Researcher: The target is a DUF3231 family protein from Mesobacillus, and the site is a chemical patchwork. Its helices show acidic side chains beside basic ones, with a small greasy patch close by, and its loops add lysines. A nanobody has to match each charge with its opposite and still bury something oily. Here are the two chains, each numbered sequentially from its first residue.
Target: MDMENNHVHIKLTTAEIATLWRTYIQNTAVRCFYKYFLQYLQDEEIKSIIKETVVLVETVIGKVETIFEKENFPIPKGFSDKDIDLSAPALYTDLFALSFLYRGGQVIIPQYANTLSRVTRIDIYNFYGVFKQ
Starting nanobody: EVQLVESGGGLVQAGGSLRLSCAASGSIASSDSLRWYRQAPGKQRELVASINWLDLTEYVDSVKGRFTISRDNAENTLYLQMNSLKPEDTAVYYCWDLDSDNDGKRYWGQGTQVTVSS

Modelled complex:
Amino acid sequence: MDMENNHVHIKLTTAEIATLWRTYIQNTAVRCFYKYFLQYLQDEEIKSIIKETVVLVETVIGKVETIFEKENFPIPKGFSDKDIDLSAPALYTDLFALSFLYRGGQVIIPQYANTLSRVTRIDIYNFYGVFKQ
Amino acid sequence: EVQLVESGGGLVQAGGSLRLSCAASGSIASSDSLRWYRQAPGKQRELVASINWLDLTEYVDSVKGRFTISRDNAENTLYLQMNSLKPEDTAVYYCWDLDSDNDGKRYWGQGTQVTVSS
């Protein structure tokens, strides 16, 4: 084990692993929906909001991947473009796509804040703590 | 199934520059994330830089402003431009590819040595 800070490496707890897995699965799934919405949405303001959210989603996914690689933990398969037909005709209105994003945030942000009571490693705490604001 | 081959490493004096290349045997256009890692002797392998399918980049703090990750999807090649090199940048550099659309596996290159002399 590499001792970058000259201390014993503290392994992820079961709770920390479970939370990171959930985060990865959730974000890869919503990415599929947002990619689909972006293929057909007409309202440019709504498209801009979804694009900004995709940036955040991708940042979260990438950080979880980095944590799992550092810990030599398998990266979950997650959801990918193989799980959705991006050429499907529009099934949802532009306003529904916006509501989907807003409702998702209402669920996910409290989940991340609640996770802080279960983590012991400072790097995992800081990762989820970004979303308290 | 994807093969990654790094090149461009070598010996360089502090303050110099190197450009690393990582040639992929398959298309990198569908890759979720492409990364450079490095491993110095006696240390854990660490992330250096990443670029995703949106061309969003991330860097470890110690290389920000000095290193630039980029890719060329037509040439199936990932790059790392390294400027203002320091002795602490001495390491084996590895490219890394995660392609969840094909087989969902991550791939490592064999590595290229970068040595920065003072």
């Amino acid at each position: 084990m590499d001792m970058e800070n000259n201390h014993v490496h503290i392994k992820l707890t079961t709770a920390e692993i479970a939370t990171l897995w959930r985060t990865y699965i959730q974000n890869t799934a919503v990415r599929c929906f947002y990619k689909y919405f972006l293929q057909y949405l007409q309202d440019e303001e709504i498209k801009s909001i979804i694009k900004e959210t995709v940036v955040l989603v991708e940042t979260v996914i990438g950080k979880v991947e980095t944590i799992f690689e550092k810990e030599n933990f398998p990266i979950p398969k997650g959801f990918s473009d193989k799980d959705i037909d991006l050429s499907a005709p529009a099934l949802y209105t532009d306003l529904f796509a916006l509501s989907f994003l807003y409702r998702g945030g209402q669920v996910i942000i409290p989940q991340y804040a609640n996770t802080l009571s279960r983590v012991t490693r400072i790097d995992i705490y800081n990762f989820y703590g970004v979303f308290k604001q | 199934e994807v093969q990654l081959v790094e090149s461009g490493g070598g010996l360089v004096q502090a303050g110099g520059s190197l450009r690393l290349s990582c040639a992929a045997s398959g298309s990198i256009a569908s890759s979720d994330s492409l990364r450079w890692y490095r491993q110095a002797p006696g240390k854990q392998r660490e992330l250096v830089a990443s670029i995703n399918w949106l061309d969003l980049t991330e860097y470890v703090d110690s290389v920000k402003g000095r290193f630039t990750i980029s890719r060329d999807n037509a040439e199936n090649t990932l790059y790392l431009q390294m400027n203002s090199l320091k002795p602490e940048d001495t390491a084996v550099y590895y490219c890394w590819d995660l392609d969840s659309d094909n087989d969902g596996k991550r791939y490592w290159g064999q590595g290229t040595q970068v040595t920065v002399s003072s």

Modeller: Everything here is computed, not measured: the complexes are models, and the outcomes are predictions drawn from them. In the starting model, CDR1 sets binder R35 against the target's G62, E65 and T66, and binder D32 against R31. In CDR2, binder W53 covers the target's K35, V54 and E58, while L54 and L56 lie on V54 and V55. In CDR3, binder W96 and R106 meet E69, and D101 and N102 reach D81 and K82.

Researcher: Trial 1 makes one change in CDR3, D to Q at position 103. What does the aspartate do?

Modeller: It sits lightly against the target's K77 and K82. The variant ranks lower than the starting design, which stays the template. No reliable new contacts can be read for Q103. Glutamine is polar but uncharged, so a weaker attraction to the two lysines is a likely reason.

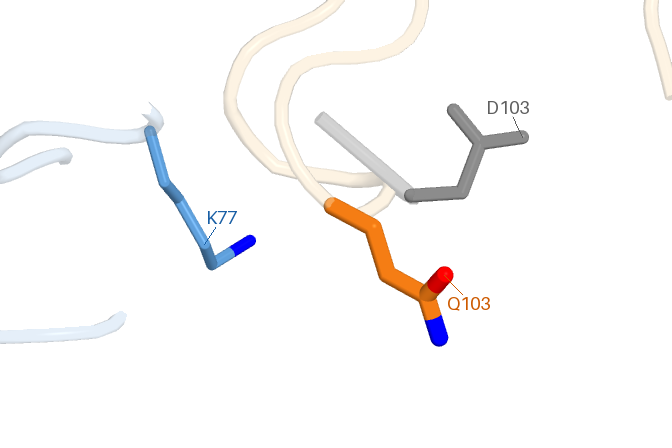
D to Q at position 103, with the old side chain in gray, the new one in orange and the target's K77 in blue, laid onto the earlier design's pose. Here and below, any dashes link polar atoms that lie close in one sampled model; the text counts only contacts that most of the models share.

Researcher: Trial 2 combines three changes: L to P at position 56, D to S at position 103 and G to S at position 104.

Modeller: L56 rests on the target's V55, D103 lies near K77 and K82, and G104 just meets K77. Together the changes are inferior by the score, and the template holds. The model doesn't settle where the new residues go. Serine at 103 also gives up the negative charge facing the lysines, which may contribute, but the trial can't separate the three.

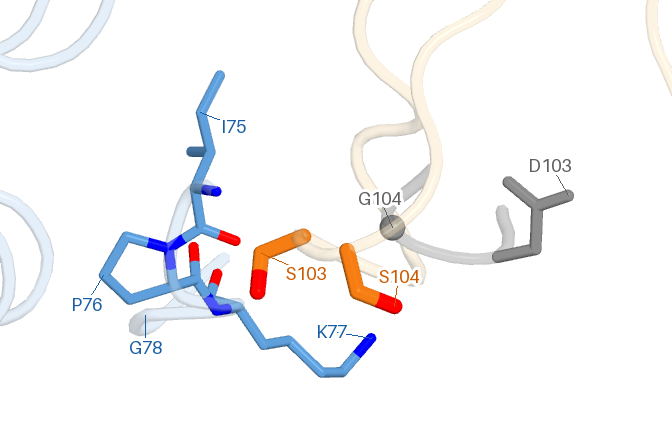
D to S at position 103 and G to S at position 104, near the target's I75, P76, K77 and G78, laid onto the earlier design's pose.

Researcher: Trial 3 is L to F at position 98, in CDR3.

Modeller: The leucine makes slight contact with the target's Y24 and E65. Phenylalanine there is expected to reduce affinity, so the template is unchanged. Its own contacts are too uncertain to describe. Both residues are greasy, so size is the likelier problem: the aromatic ring is bulkier.

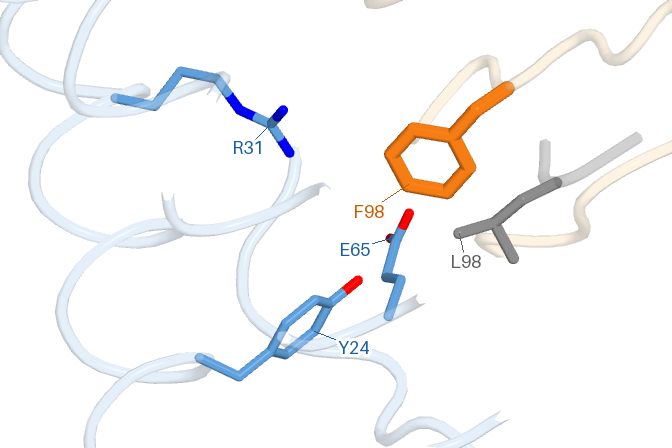
L to F at position 98, with the target's Y24, R31 and E65.

Researcher: Trial 4 is R to V at position 106, also in CDR3.

Modeller: R106 packs against the target's E69 and forms a salt bridge with it. The valine variant is superior by the score and becomes the template. V106 only grazes E69 and I75, while the side chain of binder D101 gains a hydrogen bond to the backbone of K82. Losing a salt bridge would normally hurt, so the contacts don't really explain this predicted gain.

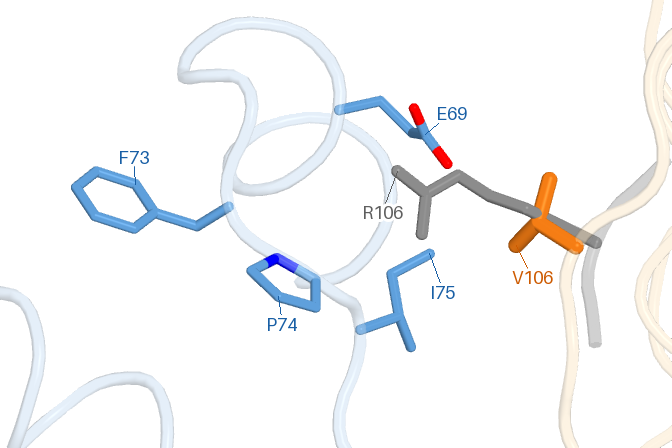
R to V at position 106, with the target's E69, F73, P74 and I75.

Researcher: Trial 5 goes to CDR1, with R to N at position 35.

Modeller: R35 forms a salt bridge with the target's E65 and hydrogen bonds to T66 and to the backbone of G62. Asparagine brings a large predicted loss, and the template stays. N35 has no dependable contacts in the model. It is shorter and uncharged, so it can't replace the salt bridge, which probably accounts for much of the drop.

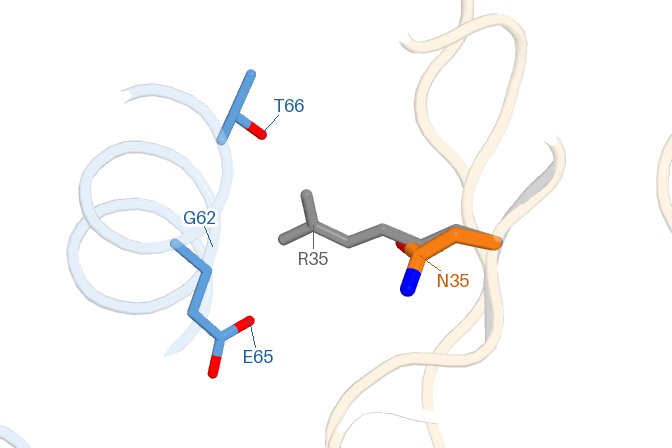
R to N at position 35, with the target's G62, E65 and T66, laid onto the earlier design's pose.

Researcher: Trial 6 has three changes: L to K at position 56, S to G at position 100 and V to R at position 106, which restores the original arginine.

Modeller: L56 covers the target's V55, S100 lightly meets S80, and V106 grazes E69 and I75. The combination ranks far lower, so the template is kept. None of the new side chains is placed with confidence. Lysine at 56 would set a charge against greasy V55, a plausible cost, though nothing here isolates it.

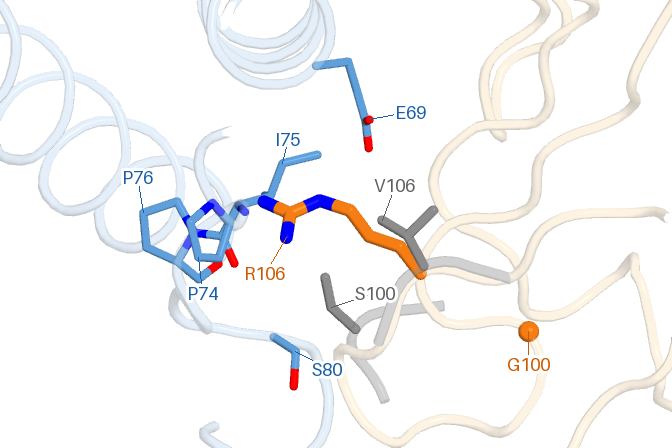
V to R at position 106 and S to G at position 100, with the target's E69, P74, I75, P76 and S80, laid onto the earlier design's pose.

Researcher: Trial 7 returns to position 98, with L to I.

Modeller: In the current template L98 packs against the target's E65. Isoleucine ranks higher, and the variant is the new template. I98 touches Y24, E65 and I75 only lightly. Elsewhere, binder D32 now packs on R31 and adds a salt bridge with K35, and N52 packs on E58. W96 leaves I75, and D101 loses its backbone hydrogen bond to K82 but is no longer close to the like-charged D81. The added salt bridge may be what helps.

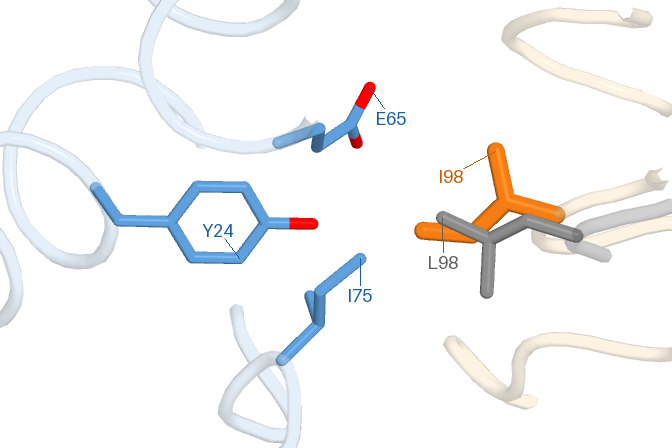
L to I at position 98, with the target's Y24, E65 and I75.

Researcher: Trial 8 groups R to S at position 35, L to P at position 56 and D to E at position 101.

Modeller: R35 holds G62, E65 and T66 as before, L56 lies on V55, and D101 brushes K82. The result is far inferior by the score, and the template doesn't move. The new contacts can't be trusted. Serine, like the asparagine of trial 5, is short and uncharged, so the lost arginine is a likely contributor; the other two changes can't be judged separately.

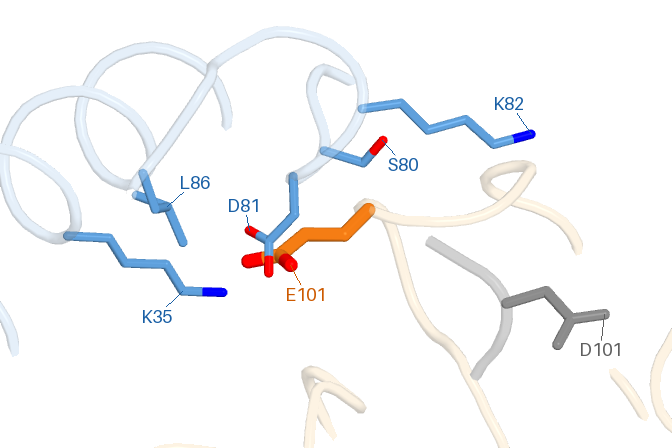
D to E at position 101, with the target's K35, S80, D81, K82 and L86, laid onto the earlier design's pose.

Researcher: Trial 9 is R to G at position 35, alone.

Modeller: The arginine's partners are still the target's E65, T66 and the backbone of G62. Glycine is expected to reduce affinity greatly, and the template remains. The model gives no firm picture of the altered interface. With no side chain, glycine can offer neither the charge nor the side-chain hydrogen bonds.

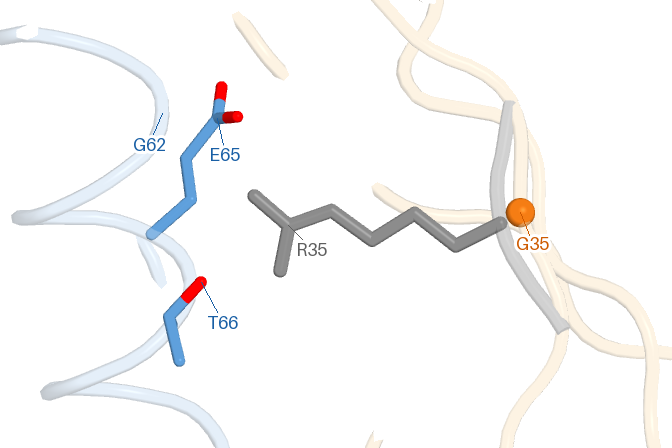
R to G at position 35, with the target's G62, E65 and T66, laid onto the earlier design's pose.

Researcher: Trial 10 combines D to N at position 32, N to I at position 102 and D to F at position 103.

Modeller: D32 packs on the target's R31 and has salt bridges with R31 and K35. N102 lightly meets S80, D81 and K82, and D103 meets K77 and K82. The trio shows a large predicted loss, leaving the template in place. No clear replacement contacts emerge. Two greasy side chains among charged and polar loop residues look like a poor match, but the share of each change is unknown.

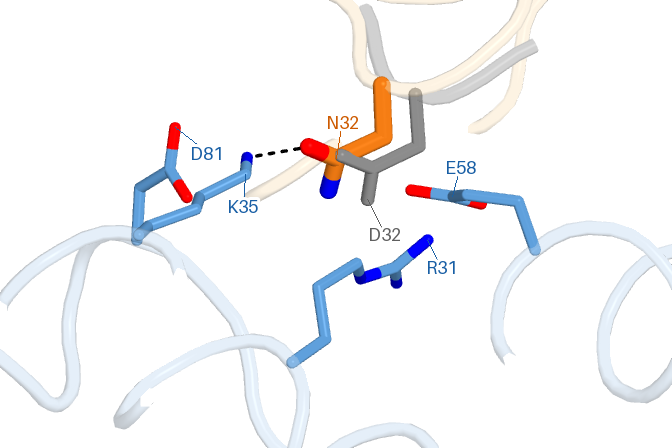
D to N at position 32, with the target's R31, K35, E58 and D81.

Researcher: Trial 11 has W to Q at position 53, L to W at position 56 and N to Y at position 102.

Modeller: W53 spans the target's R31, K35, V54 and E58, with a hydrogen bond to E58. L56 covers V55, and N102 skims S80, D81 and K82. By the score this set is far worse, so the template carries on. The new arrangement is unresolved. Glutamine lacks tryptophan's broad aromatic surface, which may matter, though three changes came at once.

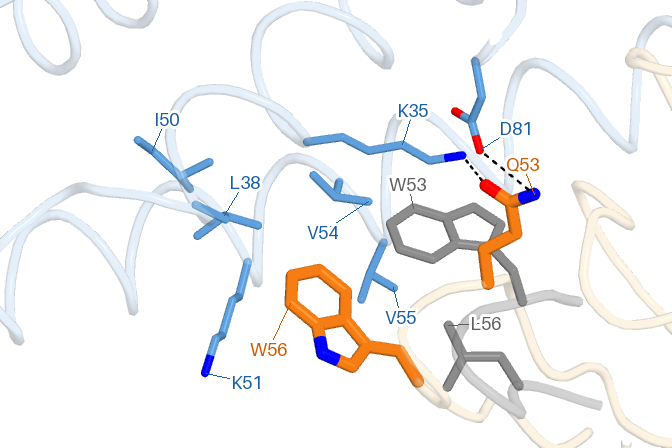
W to Q at position 53 and L to W at position 56, with the target's K35, L38, I50, K51, V54, V55 and D81.

Researcher: Trial 12 is R to D at position 35, W to Y at position 96 and N to D at position 102.

Modeller: R35 pairs with E65, and W96 packs on the target's E65 and E69 and hydrogen-bonds to E69. N102 makes light contact with S80, D81 and K82. The variant ranks far below the template, which stands. Its contacts can't be read reliably. Aspartate at 35 would put a negative charge where E65 already has one, so repulsion is a likely part of the loss.

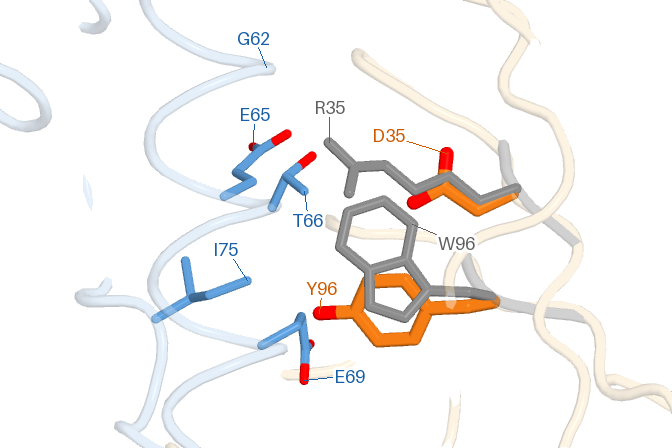
W to Y at position 96 and R to D at position 35, with the target's G62, E65, T66, E69 and I75, laid onto the earlier design's pose.

Researcher: Trial 13 joins N to H at position 52, L to H at position 54 and D to Y at position 101.

Modeller: N52 packs on the target's E58, L54 on V54 and V55, and D101 lightly on K82. Affinity is expected to fall sharply, and the template is retained. Where the new side chains settle is unclear. Histidine is more polar than leucine and suits the two valines less well, which could be one factor among three.

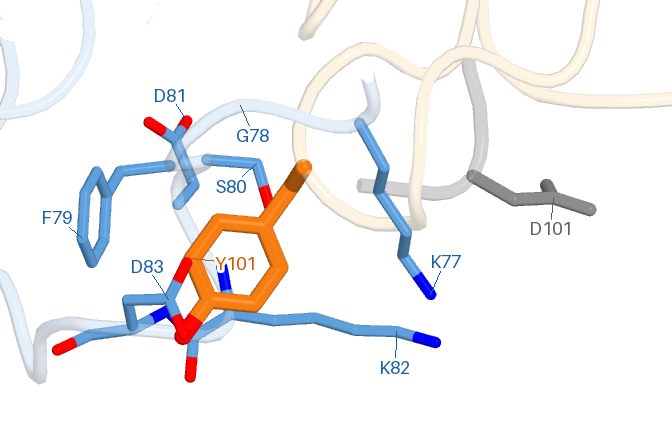
D to Y at position 101, with the target's K77, G78, F79, S80, D81, K82 and D83, laid onto the earlier design's pose.

Researcher: Trial 14 is L to S at position 56, I to K at position 98 and D to E at position 101.

Modeller: L56 covers V55, I98 lightly meets the target's Y24, E65 and I75, and D101 touches K82. Again there is a large predicted loss and no new template. The model commits to no new contacts. Serine is small and polar, so weaker greasy contact with V55 is a possible cause, but not an isolated one.

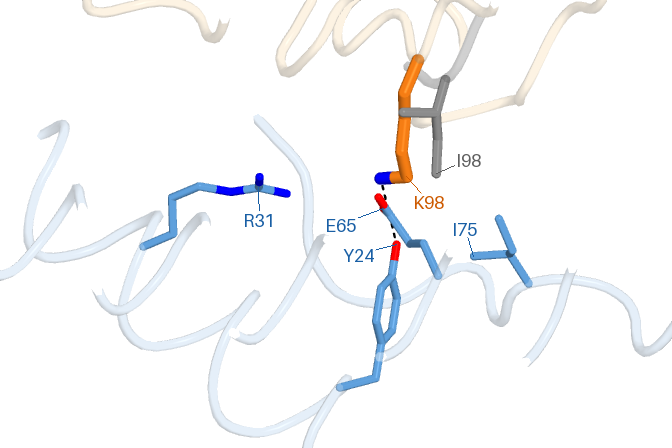
I to K at position 98, with the target's Y24, R31, E65 and I75.

Researcher: Trial 15 changes D to H at position 32, D to G at position 101 and V to R at position 106.

Modeller: D32 packs on R31 and has salt bridges with the target's R31 and K35, D101 just reaches K82, and V106 packs on I75. This combination ranks higher and becomes the template. H32 still packs on R31 and hydrogen-bonds to K35, while G101 has no steady contact. R106 packs on E69 and I75 and regains the salt bridge with E69. I98 now packs on E65, and N102 hydrogen-bonds to the backbone of K82. The regained salt bridge may help, but valine won at 106 in trial 4, so the benefit seems to depend on its surroundings.

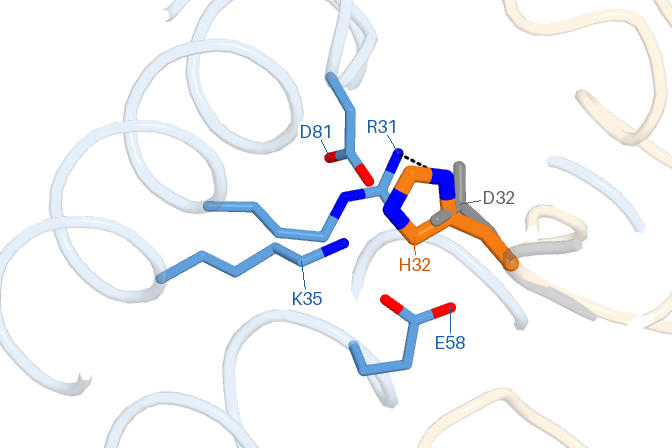
D to H at position 32, with the target's R31, K35, E58 and D81.

Researcher: Where does that leave the sequence?

Modeller: The trial 15 design is the best overall, and its predicted gain over the start is large. It differs at three positions: H32, I98 and G101. Position 106 is arginine again.
Final nanobody: EVQLVESGGGLVQAGGSLRLSCAASGSIASSHSLRWYRQAPGKQRELVASINWLDLTEYVDSVKGRFTISRDNAENTLYLQMNSLKPEDTAVYYCWDIDSGNDGKRYWGQGTQVTVSS

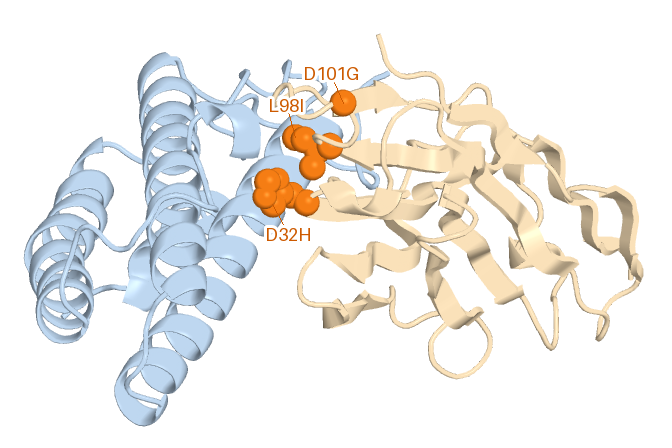
The whole final complex, with the target in pale blue, the binder in pale orange and the side chains that differ from the start as orange spheres.

Researcher: What does this target want from a binder?

Modeller: Above all, the predictions favor a long, positive side chain at position 35, facing E65, T66 and G62. Asparagine and glycine each fail badly there alone, and serine and aspartate fail in combinations. They also favor greasy residues at 54 and 56 over the target's V54 and V55, and broad aromatics at 53 and 96 beside E58, E65 and E69. The evidence for those four is softer, because they changed only in groups.

At 98, a compact greasy residue is favored: isoleucine beats leucine, phenylalanine loses, and lysine appears only in a losing group. At 103, a negative charge near K77 and K82 looks worth keeping. At 102, asparagine is the safer choice, since isoleucine, tyrosine and aspartate all sit in losing groups.

Some positions depend on context. Arginine and valine have each been part of a gain at 106. Histidine at 32 and glycine at 101 arrived together, so neither can take the credit. What the predictions warn against is losing the positive charge opposite E65, or putting polar or charged groups over the valines. Whether any of these designs really binds is still unknown.